Side-chain changes in a minibinder against a putative zinc-finger protein

The target was a putative zinc-finger domain-containing protein from the Terrabacteria group, possibly a single domain of it. Its binding site was mostly helical, with aliphatic and aromatic side chains set among charged and polar ones.

Target sequence: MSLDAMDCNELVELVTAYLDDALDRETRSRFESHLGDCDGCENYLQQFRETVRAVGKIRDDDLDPGFRNRLLDAFRDFR

The starting binder, 78 residues long: NPPKLFSSPEGQELVFELWDELLEEISGEKAEELRELIEEILENAKGLSPEERRKRLMVPMWYLLRKIYERLAEKENQ

Computed backbone of the complex, before any changes:
């Protein structure tokens, strides 16, 4: 086990920053190296990307005003 | 700040509640597609601890809810 190797739990904690292009170069390289070494994490990322694509089909009009207000309040309260 | 939602039981419960509400709000076709994708994530996490499986579901649920929130919050500030 390498002291610098990313494990699966670290990858999951970083995946949103990876998708947002917010990882620095060193961390991104460790992330991508782990994907090459771990089929489970590669599958997870693919599934995550498919979920992002599916949610992208949801329009603001699809959401009831009550749900929209609850979402806005929830994220405002957690900052 | 995503870490706050993951660091407390209240935040974690809220993420799952909002996700379930989202699926009830959208059309059946879109909801079924999302359910199928979540089921694939669960199958891929088969054999992991309950805590690890929960995190693997919660991360995409939170990310997607946050993206919707950001879109809606931008409109509110306009």
């Amino acid at each position: 086990m390498s002291l610098d190797a990313m494990d699966c739990n670290e990858l999951v904690e970083l995946v949103t920053a990876y998708l947002d292009d917010a990882l620095d170069r060193e961390t991104r390289s460790r992330f991508e190296s782990h994907l090459g070494d771990c089929d489970g994490c590669e599958n997870y990322l693919q599934q995550f990307r498919e979920t992002v694509r599916a949610v992208g089909k949801i329009r603001d009009d699809d959401l009831d005003p009550g749900f929209r207000n609850r979402l806005l309040d929830a994220f405002r309260d957690f900052r | 700040n995503p870490p706050k939602l993951f660091s407390s039981p209240e935040g974690q419960e809220l993420v799952f509640e909002l996700w379930d509400e989202l699926l009830e709000e959208i059309s059946g076709e879109k909801a079924e597609e999302l359910r199928e994708l979540i089921e694939e994530i669960l199958e891929n996490a088969k054999g992991l601890s309950p805590e690890e499986r929960r995190k693997r579901l919660m991360v995409p649920m939170w990310y997607l809810l946050r993206k919707i929130y950001e879109r809606l919050a931008e409109k509110e500030n306009q």

All structures and effects on binding described here were computed, and none was tested by experiment. Each design was made by changing the running best and was then compared with it.

1. R56V, in the binder's fourth helix, was predicted to be neutral. Valine gave up arginine's contact with the target's Val12 but still rested against target Tyr44 and kept the backbone hydrogen bond to it, which needs no particular side chain. The starting design remained the running best.

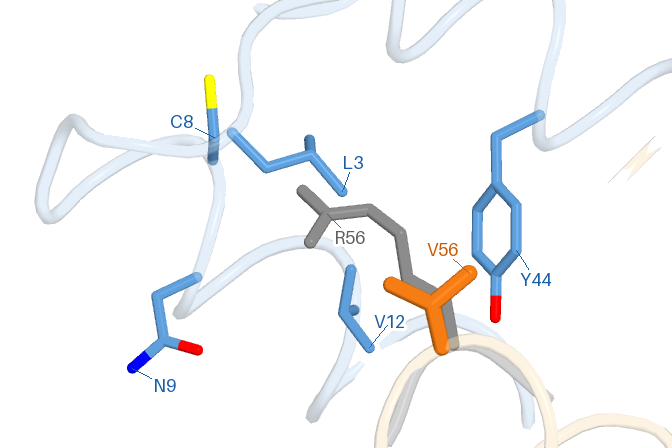
R56V, with the old side chain gray, the new one orange, and target residues including Val12 and Tyr44 blue. Each close-up shows one of several predicted models, with close polar atoms joined by dashes; the text follows the consensus of the predictions, so the two can differ.

2. I41H, in the third helix, gave a poorer predicted binder. Histidine lay against the target's Tyr44 and Gln47, as isoleucine had, and added a hydrogen bond to target Thr51. That bond may not have repaid the cost of burying a polar ring.

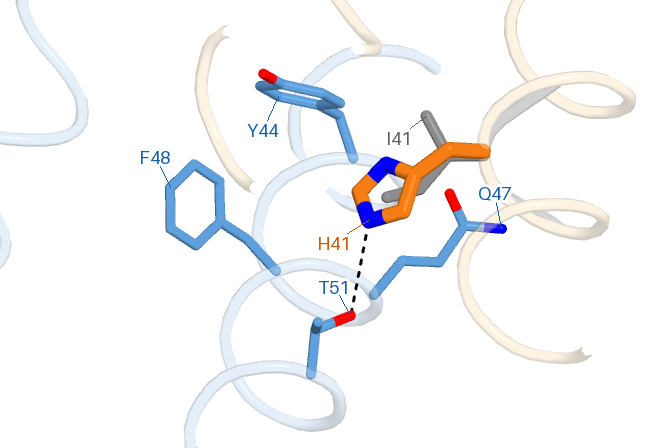
I41H beside target Tyr44, Gln47, Phe48 and Thr51.

3. With L5I/R66K, predicted affinity hardly moved. Isoleucine in the first helix preserved the contact with target Phe78. Lysine in the fourth still met target Phe75 but lost arginine's salt bridge to target Asp20, suggesting that this bridge was dispensable or compensated.

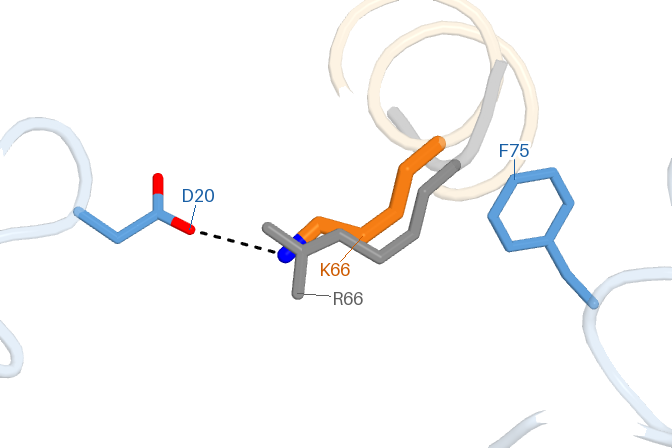
R66K with target Asp20 and Phe75.

4. W62S, in the fourth helix, was predicted to strengthen binding. Tryptophan had leaned on the target's Thr16 and Phe75, whereas serine only grazed Phe75. Lost contacts do not explain a gain, though the bulky ring may have crowded the interface. This design became the running best.

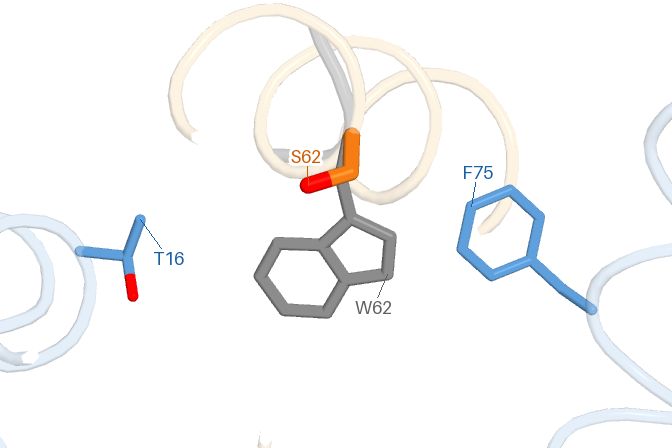
W62S with target Thr16 and Phe75.

5. After E21K/L65Y, predicted affinity fell sharply. Lysine in the second helix lost glutamate's salt bridge to target Arg70, while tyrosine in the fourth retained leucine's contacts with target Leu71 and Phe75. The charge reversal, the larger and more polar ring, or both could have been responsible.

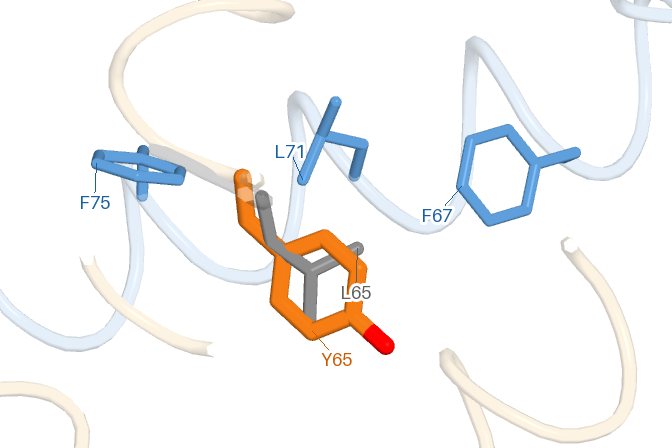
L65Y near target Phe67, Leu71 and Phe75.

6. E25S, in the second helix, produced a better predicted binder. Glutamate had held its negative charge close to the target's Asp64. Serine kept the hydrogen bond to that residue's backbone and the contact with target Phe67, so relief of repulsion was the likely benefit. The change joined W62S in the running best.

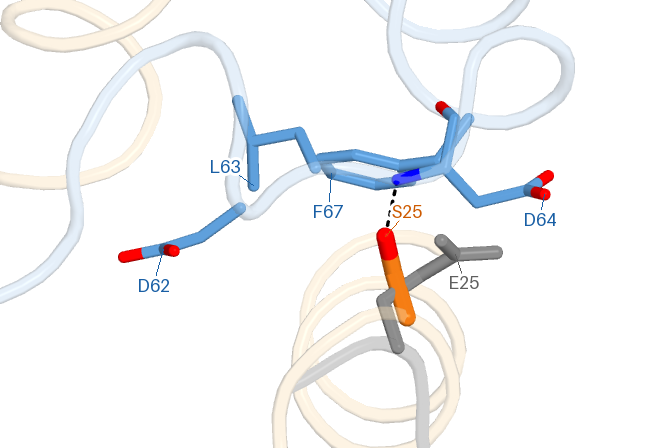
E25S alongside target Asp62, Leu63, Asp64 and Phe67.

7. I26A, in the loop after the second helix, was predicted to weaken binding greatly. Isoleucine had nestled against target Ile58, which alanine scarcely reached, and the binder's neighboring Ser25 lost its hold on target Asp64 and Phe67. The larger hydrophobic side chain probably anchored this whole corner.

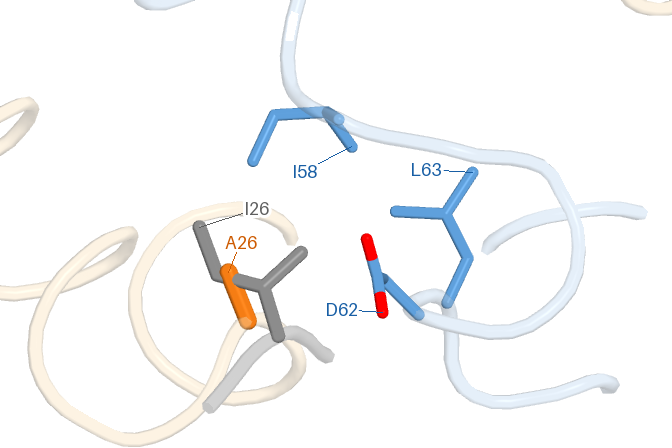
I26A with target Ile58, Asp62 and Leu63.

8. L5A left predicted affinity about level. Leucine had touched the target's Phe75 and Phe78, and alanine reached only the latter. The binder's Phe6 also came into contact with target Phe78, perhaps making up the difference. The change was not kept.

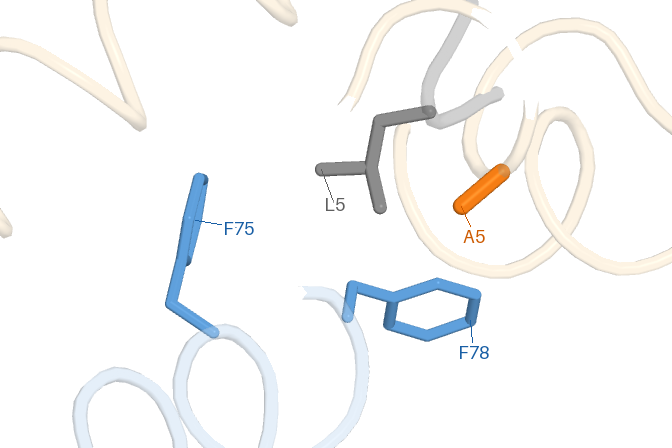
L5A near target Phe75 and Phe78.

9. R71L, in the fourth helix, was predicted to be deleterious. Arginine had formed a salt bridge with target Asp60 and a hydrogen bond to the backbone of target Ile58. Leucine's side chain can make neither and merely brushed both residues, which plausibly accounted for the decline.

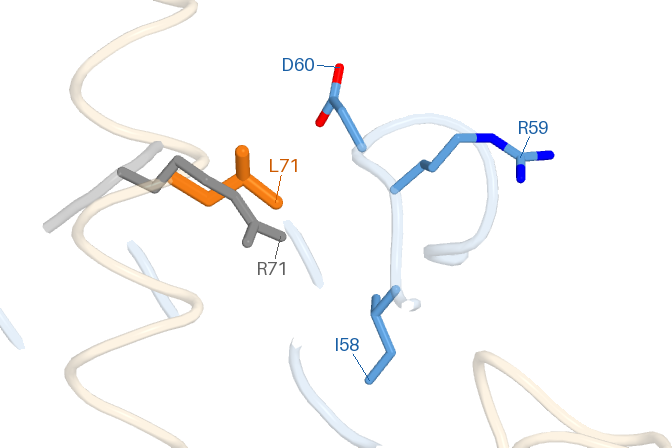
R71L beside target Ile58, Arg59 and Asp60.

10. L22P/R66L made a far poorer predicted binder. The new residues still met the target's Phe67 and Phe75, respectively, so their own contacts explained little. Proline lacks the amide hydrogen that a helix uses and may have distorted the second helix, although its effect was not separated from that of R66L.

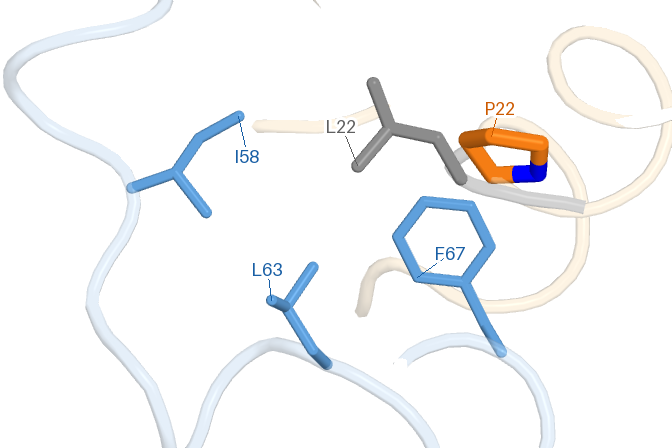
L22P with target Ile58, Leu63 and Phe67.

11. E21Q was predicted to make no real difference and was set aside. Glutamine stayed against target Phe67 and replaced the salt bridge to target Arg70 with a hydrogen bond. A neutral polar partner apparently served that arginine about as well as an acid.

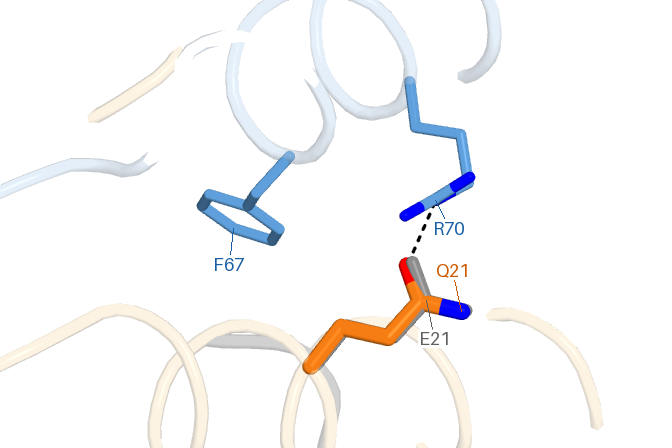
E21Q next to target Phe67 and Arg70.

12. E17Q/L22F, both in the second helix, came out neutral in the prediction. Glutamine gave up a salt bridge to target Arg70, while phenylalanine extended leucine's contact with target Phe67 to Val55, Ile58 and Leu63. A loss and a gain may have cancelled, or neither mattered much. The running best stood.

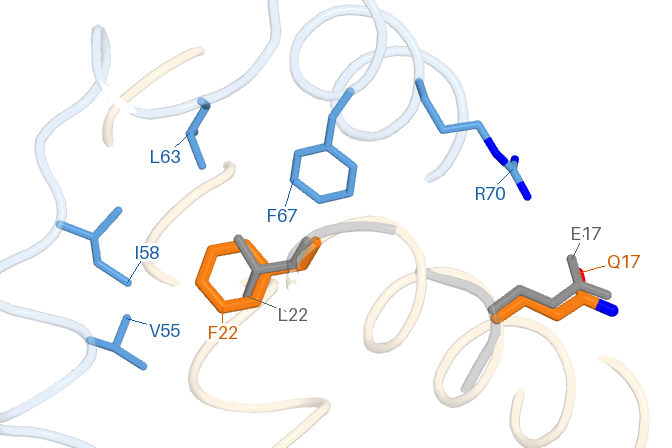
E17Q/L22F among target Val55, Ile58, Leu63, Phe67 and Arg70.

13. L65A was predicted to impair binding severely. Leucine had spanned the target's Leu71 and Phe75, but alanine touched only Phe75. Shortening the side chain probably left a gap in the hydrophobic interface.

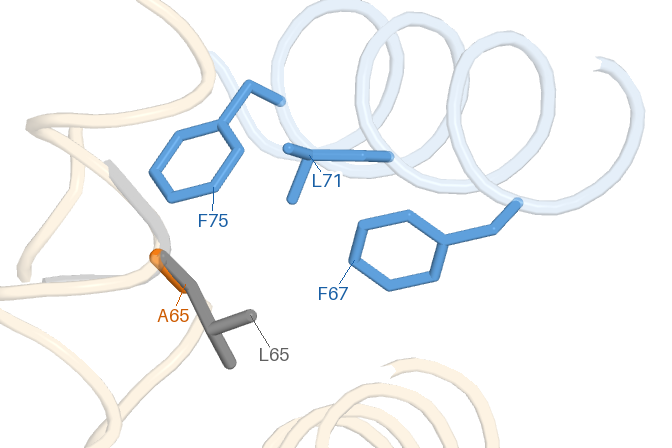
L65A with target Phe67, Leu71 and Phe75.

14. With E17W/V59H, predicted affinity fell. Tryptophan lay against target Arg70 without glutamate's salt bridge. In the fourth helix, histidine traded valine's contact with target Phe48 for contacts with target Val12 and Glu13, including a hydrogen bond to the latter. Either loss could have outweighed these additions.

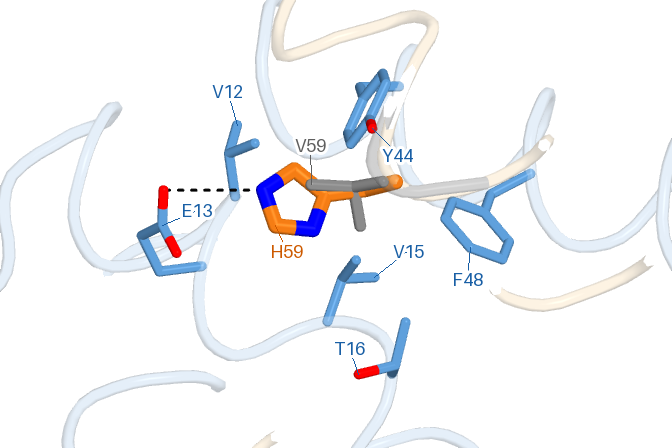
V59H amid target residues including Val12, Glu13 and Phe48.

15. L64Y, in the fourth helix, was predicted to be strongly deleterious. Tyrosine kept leucine's contacts with the target's Thr51, Val52 and Val55, and also reached target Phe48, hydrogen bonding to its backbone. Despite the added contacts, the ring may have been too large for this space.

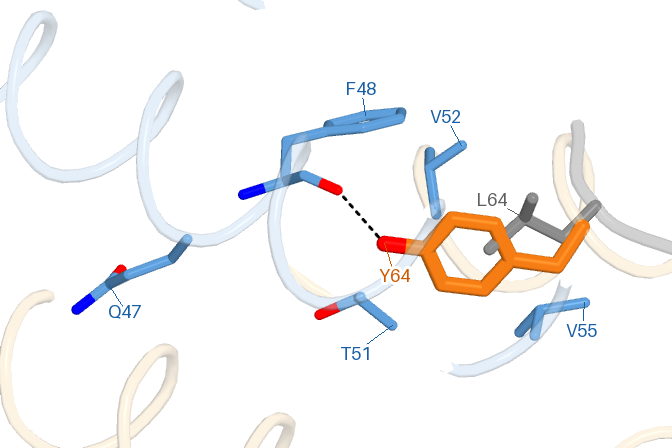
L64Y with target Gln47, Phe48, Thr51, Val52 and Val55.

16. L34F, in the third helix, was predicted to weaken binding. Leucine had sat against the target's Ala54 and Val55, and phenylalanine touched its Thr51 and Ile58 as well. The contacts offered no clear cause, though a rigid ring might have fitted less comfortably.

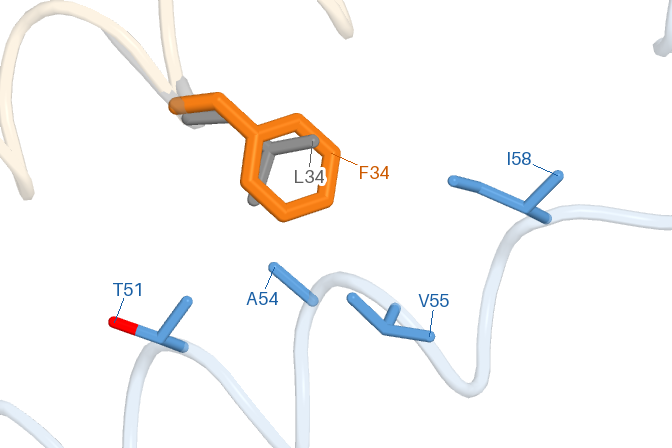
L34F near target Thr51, Ala54, Val55 and Ile58.

17. I38M/L64T was predicted to improve binding, and both changes were kept. Methionine in the third helix reached target Thr51, whereas isoleucine had made no lasting contact with the target. The smaller threonine preserved leucine's contacts with target Thr51, Val52 and Val55. The pair may have fitted this surface more snugly, but neither change was tried alone.

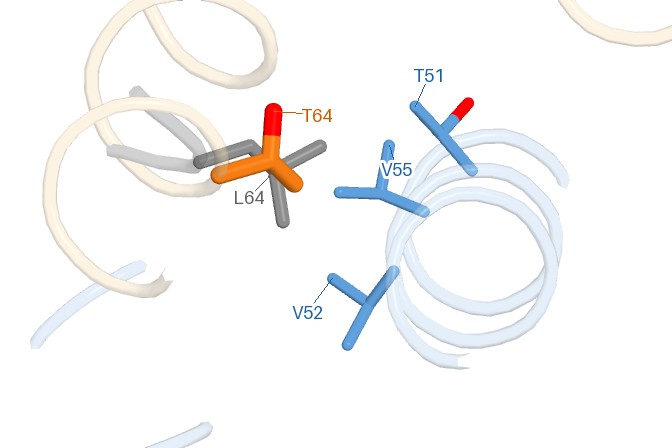
L64T beside target Thr51, Val52 and Val55.

Design 17 was the best overall. It carried E25S/I38M/W62S/L64T and was a far better predicted binder than the start, with a confidently modeled interface.

Its sequence: NPPKLFSSPEGQELVFELWDELLESISGEKAEELRELMEEILENAKGLSPEERRKRLMVPMSYTLRKIYERLAEKENQ

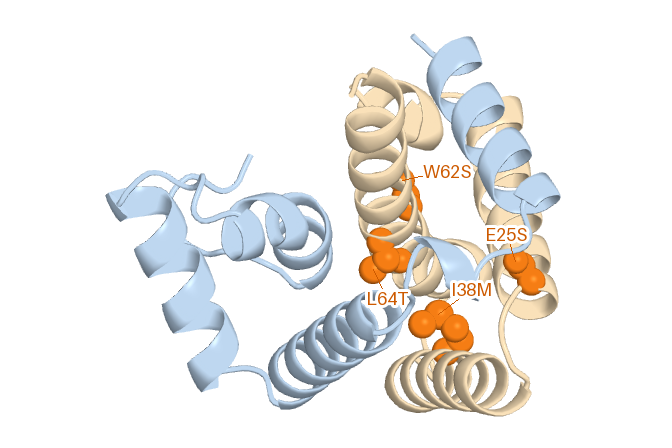
The final complex, with the target pale blue, the binder pale orange, and the side chains of E25S/I38M/W62S/L64T as orange spheres.

For this target, the predictions favored medium-sized aliphatic anchors on the binder: Ile26 against target Ile58 and Leu65 against target Leu71 and Phe75, supported by Leu34 and Ile41 in the binder's third helix. They also favored binder Arg71 opposite target Asp60, a small uncharged residue at binder position 25 near target Asp64, and serine over tryptophan at binder position 62. The binder's Met38 and Thr64 were favored as a pair around target Thr51, while its positions 5, 21 and 56 tolerated the single changes tried.

The predictions argued against trimming binder positions 26 or 65 to alanine, putting aromatic rings at 34 or 64, placing histidine at 41, or keeping an acid at 25. Proline at 22 and lysine at 21 were suspect, though seen only in paired changes. Extra contacts or hydrogen bonds did not reliably raise predicted affinity, and matching each side chain's size and charge to its surroundings appeared to matter more.